# An antibody against an archaeal Roadblock/LAMTOR2 protein

An arginine near the target's N terminus stands out in this site, meeting both chains of the starting antibody. The target is an archaeal Roadblock/LAMTOR2 domain-containing protein, possibly just one domain of it, and the binder is an antibody Fv. All structures and effects here are computed, not measured, with each effect resting on a model's score for the predicted interface.

Target: MLERLMGALCAVPGVEQSYIIDDLGTIISSVGDVGFIPSTSMLGLIVNQATESAKVTGIGIVEEIWLEGEKRTIIDRLRTDLLLILEGRGGQLGRWRYAIESCRESVESLC

Starting design: VH: EVHLVESGGALVKPGGSLKLSCAASGFTFRKYPLSWVRQTPDKRLEWVATILEGDSPTYYPDSVKGQFTISRDNAKNTLYLQMSSLKSEDTAMYYCSIYTKYGLDYWGQGTSVTVSS VL: DVLMTQTPLSLPVSLGDQASISCKSSQSLLRSNGSNSLEWYLQKPGQSPKLLVYKASNRLSGVPDRFSGSGSGTDFTLKISRVEAEDLGTYYCFQTSLSTDAFGGGTKLEIK

Predicted complex (target, then binder):
Amino acid sequence: MLERLMGALCAVPGVEQSYIIDDLGTIISSVGDVGFIPSTSMLGLIVNQATESAKVTGIGIVEEIWLEGEKRTIIDRLRTDLLLILEGRGGQLGRWRYAIESCRESVESLC
Amino acid sequence: EVHLVESGGALVKPGGSLKLSCAASGFTFRKYPLSWVRQTPDKRLEWVATILEGDSPTYYPDSVKGQFTISRDNAKNTLYLQMSSLKSEDTAMYYCSIYTKYGLDYWGQGTSVTVSS
Amino acid sequence: DVLMTQTPLSLPVSLGDQASISCKSSQSLLRSNGSNSLEWYLQKPGQSPKLLVYKASNRLSGVPDRFSGSGSGTDFTLKISRVEAEDLGTYYCFQTSLSTDAFGGGTKLEIK
């Protein structure tokens, strides 16, 4: 069932891969084109840097991070110990975010 | 305590329609994907519909696609199955069930549907 | 749709015998994280099905250790090392794919 939810995220225009990692860097689920997957330690570094910046600016807990370039990566804090990641190119950021919101609680419950 | 109660099963004529309900309690209803599973008189289990969080996406086997519609009302903690153009092969006990990280972890007692002339 | 083929359809045993039930899938159930999306259910007479084994080989809490699931990809087996009266009923394998679910045809475990 978890792969079905993750597969539904890959059906969103522009999404090429969806995956979930834990705080140890273990891939809990991965669906989509297995092109380049960033190192799980690199994703952890990005999240830690964003967290420290959020403390300095006083914005609170980092819930999501967007990396927009030739490709897009969304990093969503599914749970304190889990990250949900969408990667791809094109499409619309707003549609990606809506898709995550529509299934977040189900995805979390299946982890 | 997780509790599922199916209702709405009846005797219907071929070509008829029927709407089944599944009342749920004892868990956070909106968080879980839900399914309808039927058991035919020969004891075969058949998956007939799944709904994810919210009203979409929904999933069906080819055998009932276009005939059955699964829906949920998270405010009422209720799952539905709308059945149309019923045939004798749709005669079964209909169960609702909850997907957890383990599988179809909780089941109701079922509601009986008979399609006969 | 994924086809699940279960054998045998009927398995008569004496209490204390070992039982072995086979399930074959028309598609690989091996997922990217190395787990298999296959479950085993038992339905006792007059009851709803109950989940016994998930991810091919993991027993649910409260399931006796005489139950052992194995296999990967397309071929799976459920073994009962010593059948007890409470194990009698119909066993079903089940898979979840990206778009469809499917049960096996069932195996009735009954006294000889």
């Amino acid at each position: 069932m978890l792969e079905r939810l993750m597969g539904a995220l890959c059906a969103v225009p522009g999404v090429e891969q969806s995956y979930i990692i834990d705080d140890l860097g273990t891939i809990i689920s991965s669906v989509g084109d297995v092109g380049f997957i960033p190192s799980t330690s690199m994703l952890g570094l990005i999240v830690n840097q964003a967290t420290e910046s959020a403390k300095v600016t006083g914005i609170g807990i980092v819930e999501e991070i967007w990396l927009e370039g030739e490709k897009r990566t969304i990093i969503d804090r599914l749970r304190t110990d889990l990250l949900l990641i969408l990667e791809g190119r094109g499409g619309q950021l707003g549609r990606w975010r809506y898709a995550i919101e529509s299934c977040r609680e189900s995805v979390e419950s299946l982890c | 305590e997780v509790h599922l109660v199916e209702s709405g099963g009846a005797l219907v004529k071929p070509g008829g329609s029927l709407k089944l309900s599944c009342a749920a309690s004892g868990f956070t209803f909106r968080k879980y994907p839900l399914s309808w599973v039927r058991q035919t008189p020969d004891k075969r289990l058949e998956w007939v519909a799944t709904i994810l969080e919210g009203d979409s996406p929904t999933y069906y086997p080819d055998s009932v696609k276009g005939q059955f519609t699964i829906s949920r009302d998270n405010a009422k903690n209720t799952l539905y199955l709308q059945m149309s153009s019923l045939k004798s092969e749709d005669t079964a006990m209909y169960y609702c069930s909850i997907y957890t990280k383990y599988g179809l972890d909780y089941w109701g007692q079922g509601t009986s549907v008979t399609v006969s002339s | 749709d994924v086809l699940m083929t279960q054998t045998p359809l009927s398995l008569p045993v004496s209490l204390g015998d070992q039982a072995s039930i086979s399930c074959k899938s028309s598609q690989s159930l091996l997922r990217s994280n190395g787990s298999n999306s296959l479950e085993w259910y038992l339905q006792k007479p007059g009851q709803s099905p109950k989940l016994l084994v998930y991810k091919a080989s993991n027993r649910l809490s409260g399931v006796p250790d005489r139950f052992s699931g194995s296999g990967s990809g397309t071929d799976f087996t459920l073994k009962i090392s010593r059948v007890e009266a409470e194990d009698l009923g119909t066993y079903y394998c089940f898979q979840t794919s990206l778009s469809t679910d499917a049960f096996g045809g069932g195996t009735k475990l009954e006294i000889k």

H: and L: mark the binder's heavy and light chains, each numbered sequentially; unprefixed residues belong to the target. The arginine is R4. Each mutant is made from, and compared with, the best design so far.

## The heavy-chain loops and the C-terminal helix

Q: H:K101, in CDR-H3, rests against L110. What does H:K101W do?

A: It is predicted to diminish binding sharply, and the complex cannot be modelled reliably. A rigid indole may not fit where a flexible lysine does.

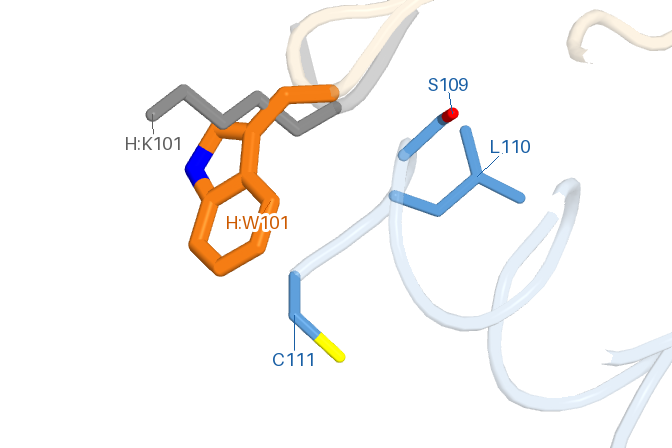
H:K101W overlaid on the earlier pose near S109, L110 and C111, with the old side chain gray, the new one orange and the target blue. Only one of the repeated predictions is pictured each time, with dashes for its possible hydrogen bonds; the discussion ignores those that don't recur across predictions.

Q: H:K31 touches E105 and hydrogen-bonds through its backbone to S106 and S109, while L:T100's backbone bonds to R4. What about H:K31R with L:T100S?

A: The pair is predicted to boost binding and is carried forward. The arginine keeps the E105 and S106 contacts, and the serine keeps the R4 bond. Arginine may suit this acidic helix, but the contacts show no clear gain.

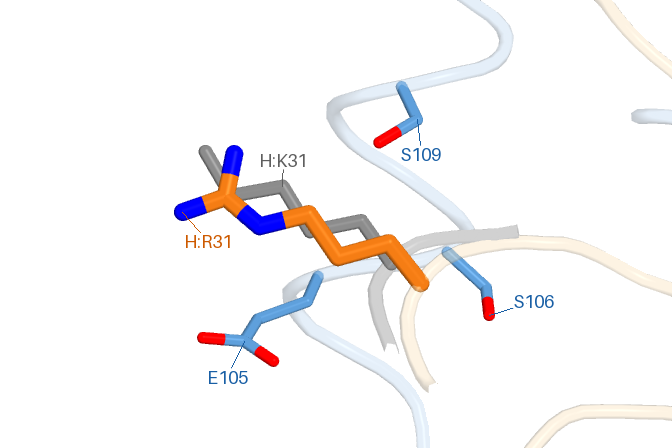
H:K31R beside E105, S106 and S109.

Q: H:P33 lies against M1 and L110, and L:D101 forms a salt bridge with R4. How do H:P33E and L:D101E fare together?

A: Predicted binding is far worse, with no trustworthy pose. A charge among hydrophobic residues could be costly, as could a longer acid misaligned with R4.

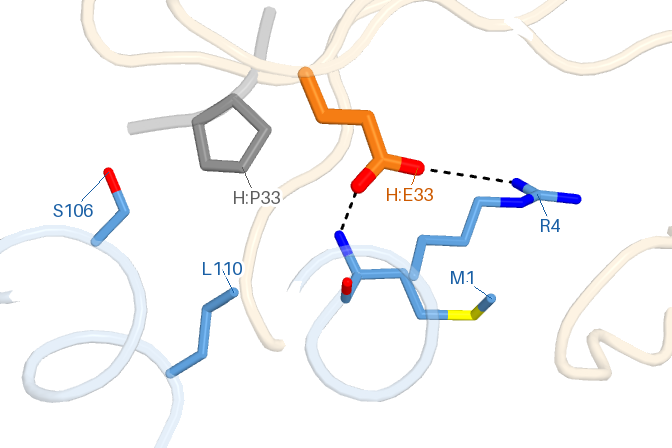
H:P33E with M1, R4, S106 and L110.

Q: H:D105, in CDR-H3, has no consistent contact with the target. What follows from H:D105G?

A: This edit is predicted to be beneficial and is kept. The glycine makes no lasting contact either, but H:R31 gains a backbone-to-backbone hydrogen bond with S106, and H:T50 bonds to R4. The effect seems indirect, perhaps through a resettling of the loops.

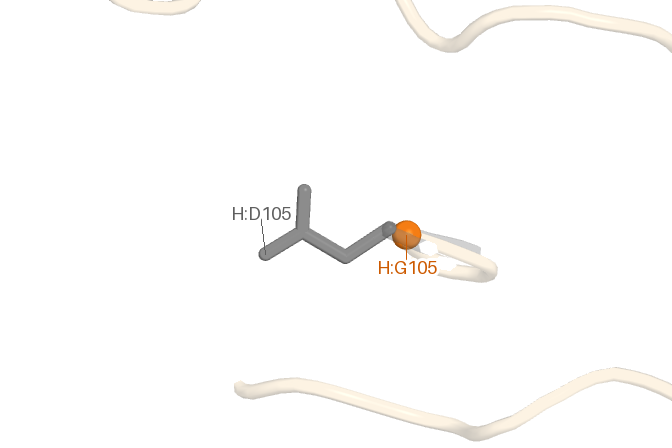
H:D105G, with no target residue close enough to draw.

Q: H:E53 touches C103 and hydrogen-bonds to S106 and the helix backbone, close to the like-charged E105. L:L98 contacts E3 and V31, and its backbone bonds to R4. What happens with H:E53T and L:L98R?

A: The mutant is far inferior by the score. Threonine reaches only S106, arginine retains the leucine's contacts, and H:R31, H:P33 and H:T50 lose interactions. Thinner contact with the helix or a charge beside V31 could be responsible.

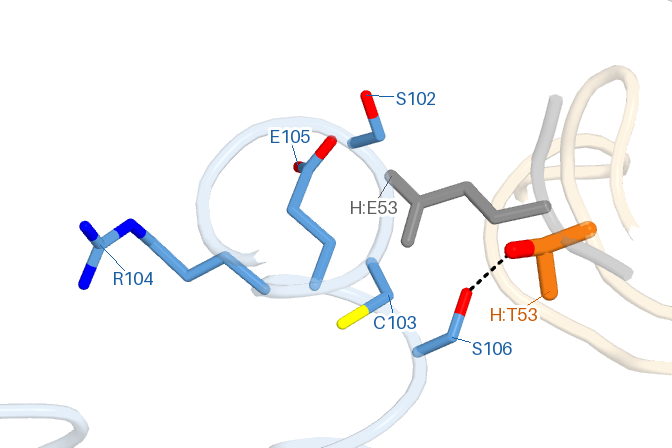
H:E53T beside the target stretch from S102 to S106.

Q: H:R30 forms a salt bridge with E105, and L:L98 spans E3 and V31. What about H:R30P plus L:L98V?

A: Together they are predicted to be strongly deleterious. Proline gives up the bridge and only grazes S106, while valine loses V31 and the R4 bond. Either loss may matter.

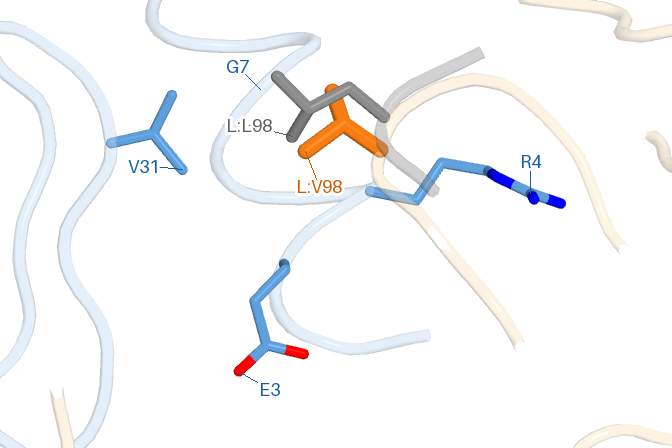
L:L98V near E3, R4, G7 and V31.

## Around M1, R4 and L5

Q: H:Y59, in CDR-H2, leans against R4. What is the effect of H:Y59R?

A: Predicted binding falls steeply, and the pose becomes uncertain. An aromatic ring is a good neighbour for arginine, whereas another positive charge probably repels it.

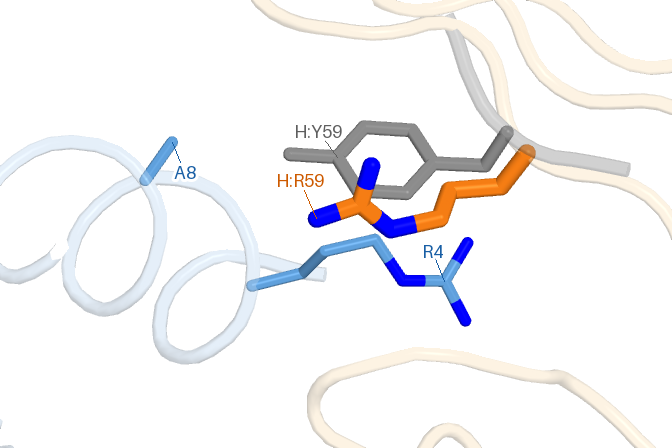
H:Y59R next to R4 and A8.

Q: H:P33 now touches M1, S106 and L110, while L:N33 contacts I28 and bonds to its backbone. How does H:P33L with L:N33D compare?

A: It is predicted to bind much worse, and no dependable pose emerges. Leucine may crowd the proline's niche, and aspartate lacks the side-chain amide that could donate a hydrogen bond to I28.

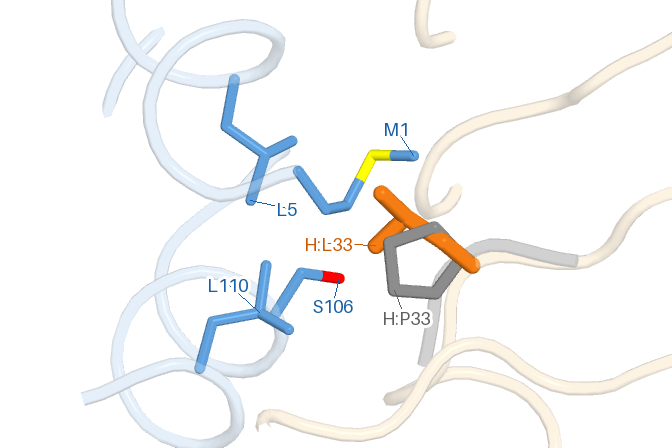
H:P33L among M1, L5, S106 and L110.

Q: What if H:P33L, at that same M1, S106 and L110 patch, comes with H:R30N, at the salt bridge to E105?

A: A large drop in binding is predicted, again without a reliable structure. The shared leucine is a suspect, but asparagine also removes the charge that pairs with E105.

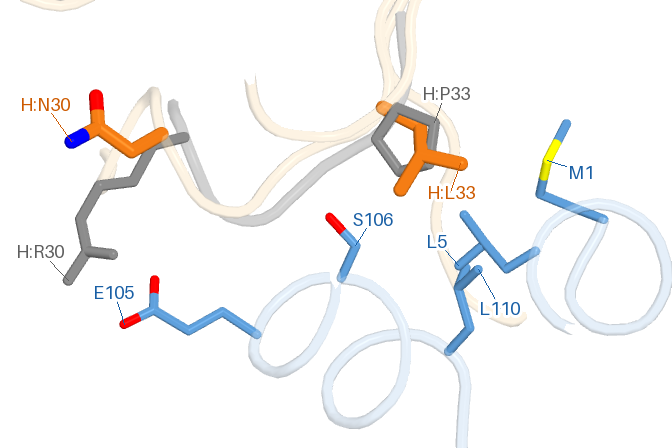
H:P33L and H:R30N with M1, L5, E105, S106 and L110.

Q: L:D101, in CDR-L3, pairs its charge with R4. What does L:D101W do?

A: It is predicted to be highly deleterious, leaving the binder's placement in doubt. Tryptophan cannot form the salt bridge and adds bulk. Given the earlier glutamate mutant, length may matter as well as charge.

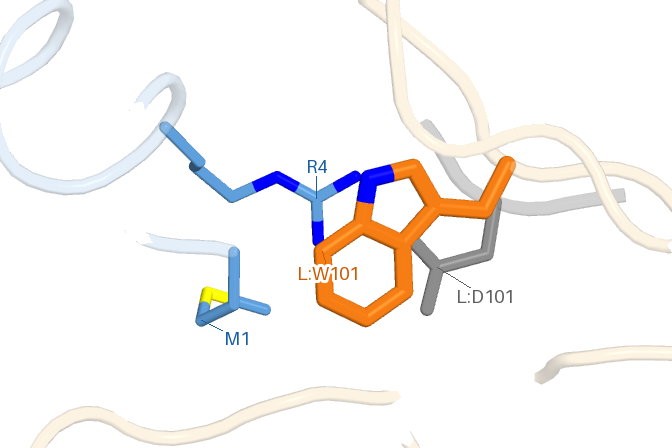
L:D101W overlaid on the earlier pose, near M1 and R4.

Q: H:L52 sits against L5. How does H:L52M fare?

A: The mutant is far inferior by the score and yields no credible pose. Methionine is also hydrophobic, so its longer, unbranched shape may be the difficulty.

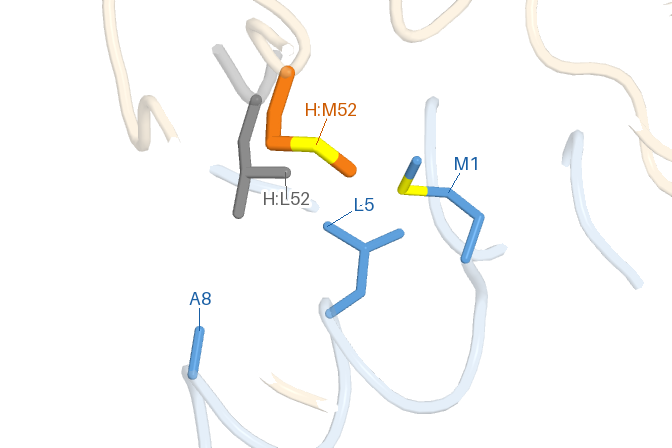
H:L52M facing M1, L5 and A8.

Q: L:T96 touches M1. What comes of L:T96Y?

A: The edit is predicted to diminish binding greatly, and the model cannot settle on a complex. There is probably too little room for a ring beside M1.

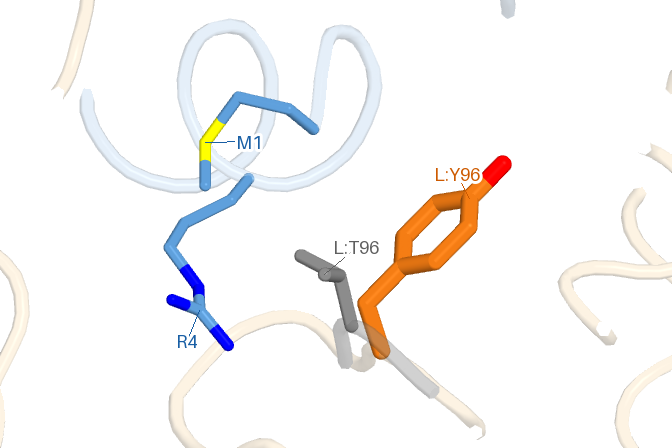
L:T96Y beside M1 and R4.

Q: Back at the leucine that meets L5, what does H:L52V do?

A: Binding is predicted to be much worse. Valine still touches L5, but H:P33 loses M1, H:T50 loses R4, and H:R31 trades a backbone bond with S106 for one with S109. Taken with methionine, this suggests that leucine's particular shape helps seat the heavy chain.

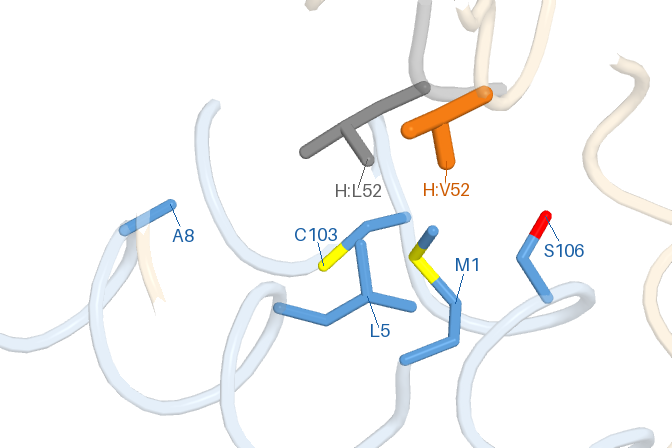
H:L52V with M1, L5, A8, C103 and S106.

Q: H:R31 now touches E105, bonds to S106 and S109, and forms a salt bridge with E108. H:P33 meets M1, S106 and L110. What about H:R31K with H:P33A?

A: The combination is predicted to be strongly deleterious. Lysine loses E108 and S109, and alanine reaches only M1. Both loosen contact with the C-terminal helix, so their shares cannot be separated.

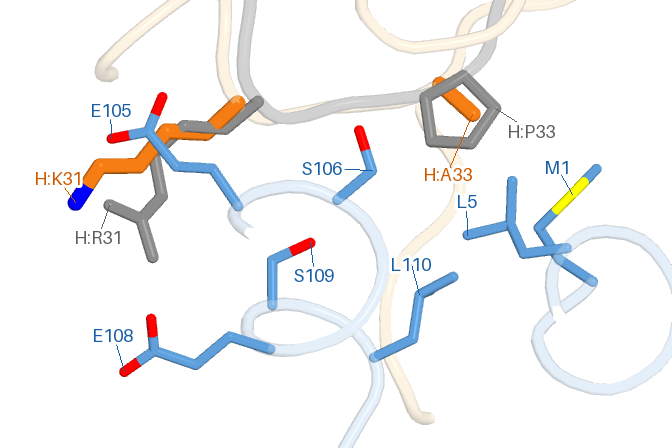
H:R31K and H:P33A with M1, L5, E105, S106, E108, S109 and L110.

## The strand at S30 and the helix at E105

Q: L:S32 hydrogen-bonds to the backbone of S30. What is the effect of L:S32M?

A: It is predicted to be neutral and is not kept. Methionine lies against S30, perhaps making up for the lost bond. The H:T50 bond to R4 also disappears, so it seems dispensable.

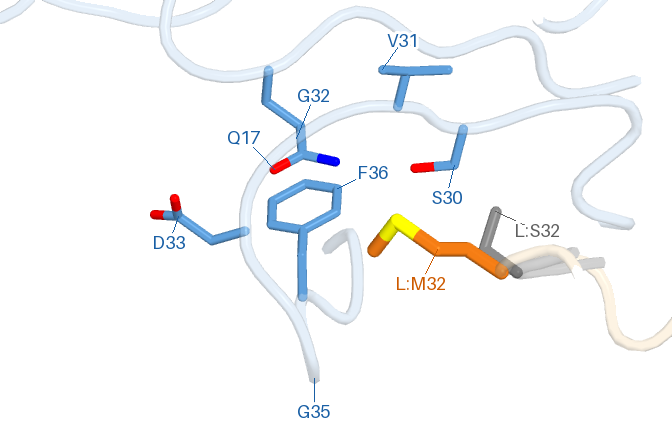
L:S32M near Q17, S30, V31 and F36.

Q: H:R31 meets E105, S106, E108 and S109, and L:S32 bonds to S30. What happens with H:R31Y and L:S32Y?

A: Predicted binding is about unchanged, and neither edit is kept. H:Y31 retains E105 and S106, but the E108 and S109 contacts go, as does the H:R30 salt bridge. L:Y32 touches I27, S30 and F36 and bonds to the F36 backbone, possibly offsetting those losses.

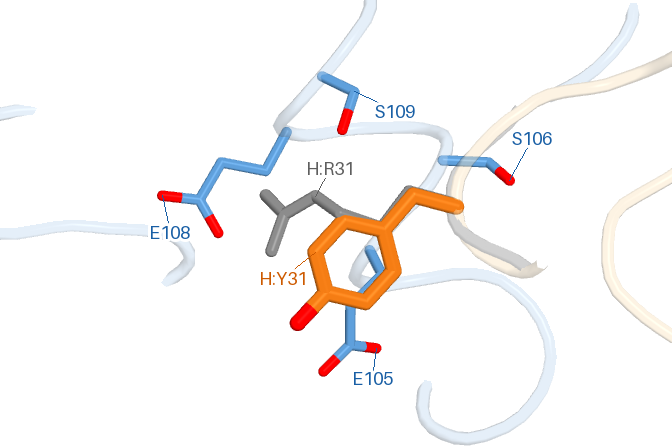
H:R31Y beside E105, S106, E108 and S109.

Q: H:E53 contacts C103, E105 and S106, and H:Y59 flanks R4. How do H:E53L and H:Y59F fare?

A: The mutant is level by the score, so the best design so far stands. Leucine trades polar bonds for contact with L5, C103 and S106, and removes the like charge near E105. Phenylalanine still meets R4, suggesting that the ring matters more than the hydroxyl.

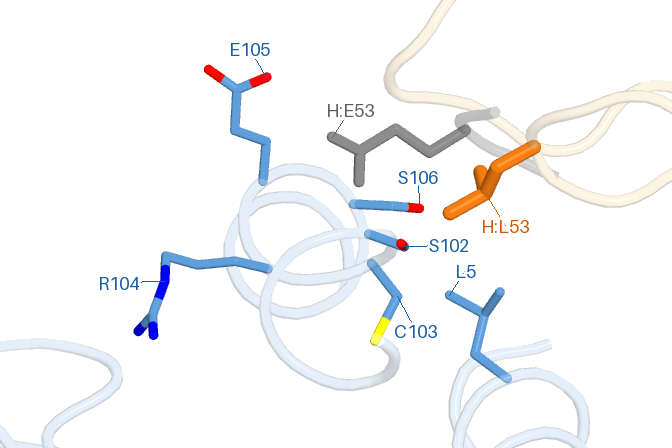
H:E53L with L5 and the stretch from S102 to S106.

Q: H:E53 bonds to the helix beside the acidic E105, and L:S99 only brushes R4. What about H:E53N with L:S99T?

A: This mutant is predicted to bind better, and both edits are kept. Asparagine bonds to the S102 backbone and touches S106, while threonine stays marginal. H:R31 exchanges its E108 salt bridge for one with E105, and H:P33 exchanges S106 for L5. Charge relief may help, but the threonine and leucine mutants also removed that charge, so the S102 bond or L:S99T may contribute.

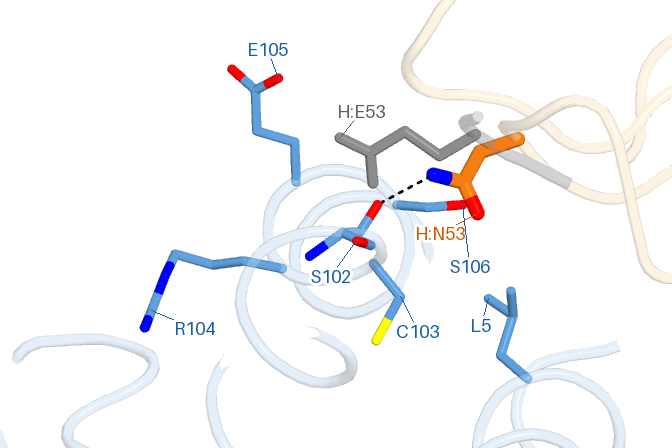
H:E53N with L5 and the stretch from S102 to S106.

## What this target wants

The overall best design carries H:K31R, H:E53N, H:D105G, L:S99T and L:T100S. It is predicted to bind far better than the start, with a confidently modelled interface.

Final design: VH: EVHLVESGGALVKPGGSLKLSCAASGFTFRRYPLSWVRQTPDKRLEWVATILNGDSPTYYPDSVKGQFTISRDNAKNTLYLQMSSLKSEDTAMYYCSIYTKYGLGYWGQGTSVTVSS VL: DVLMTQTPLSLPVSLGDQASISCKSSQSLLRSNGSNSLEWYLQKPGQSPKLLVYKASNRLSGVPDRFSGSGSGTDFTLKISRVEAEDLGTYYCFQTSLTSDAFGGGTKLEIK

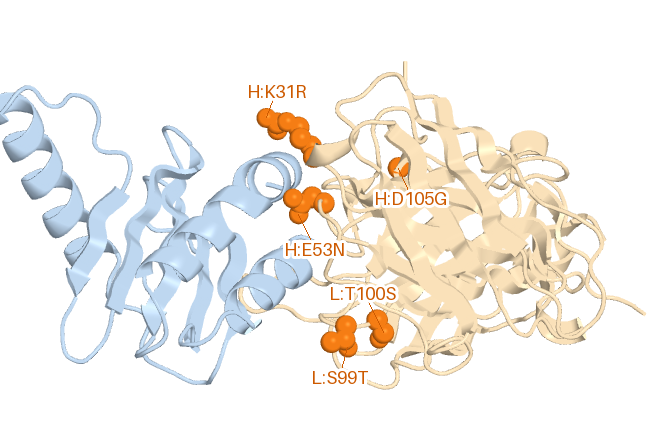
The whole final complex, with the target pale blue, the binder pale orange and the changed side chains as orange spheres.

Around R4, the predictions favor aspartate at L:101, an aromatic ring at H:59, and the backbone hydrogen bonds of CDR-L3, with L:L98 reaching V31. At M1, L5 and L110 they favor a close fit from H:L52, H:P33, L:T96 and the slender H:K101, although the proline is only ever edited alongside another residue.

Facing E105, they favor arginines at H:30 and H:31 and a neutral asparagine at H:53, all on evidence from paired edits. Glycine is preferred at H:105, away from the target, and L:32 has room for larger side chains.

The changes to avoid, by these predictions, are a positive charge at H:59, bulky rings at H:101, L:96 or L:101, and even modest reshaping of H:L52.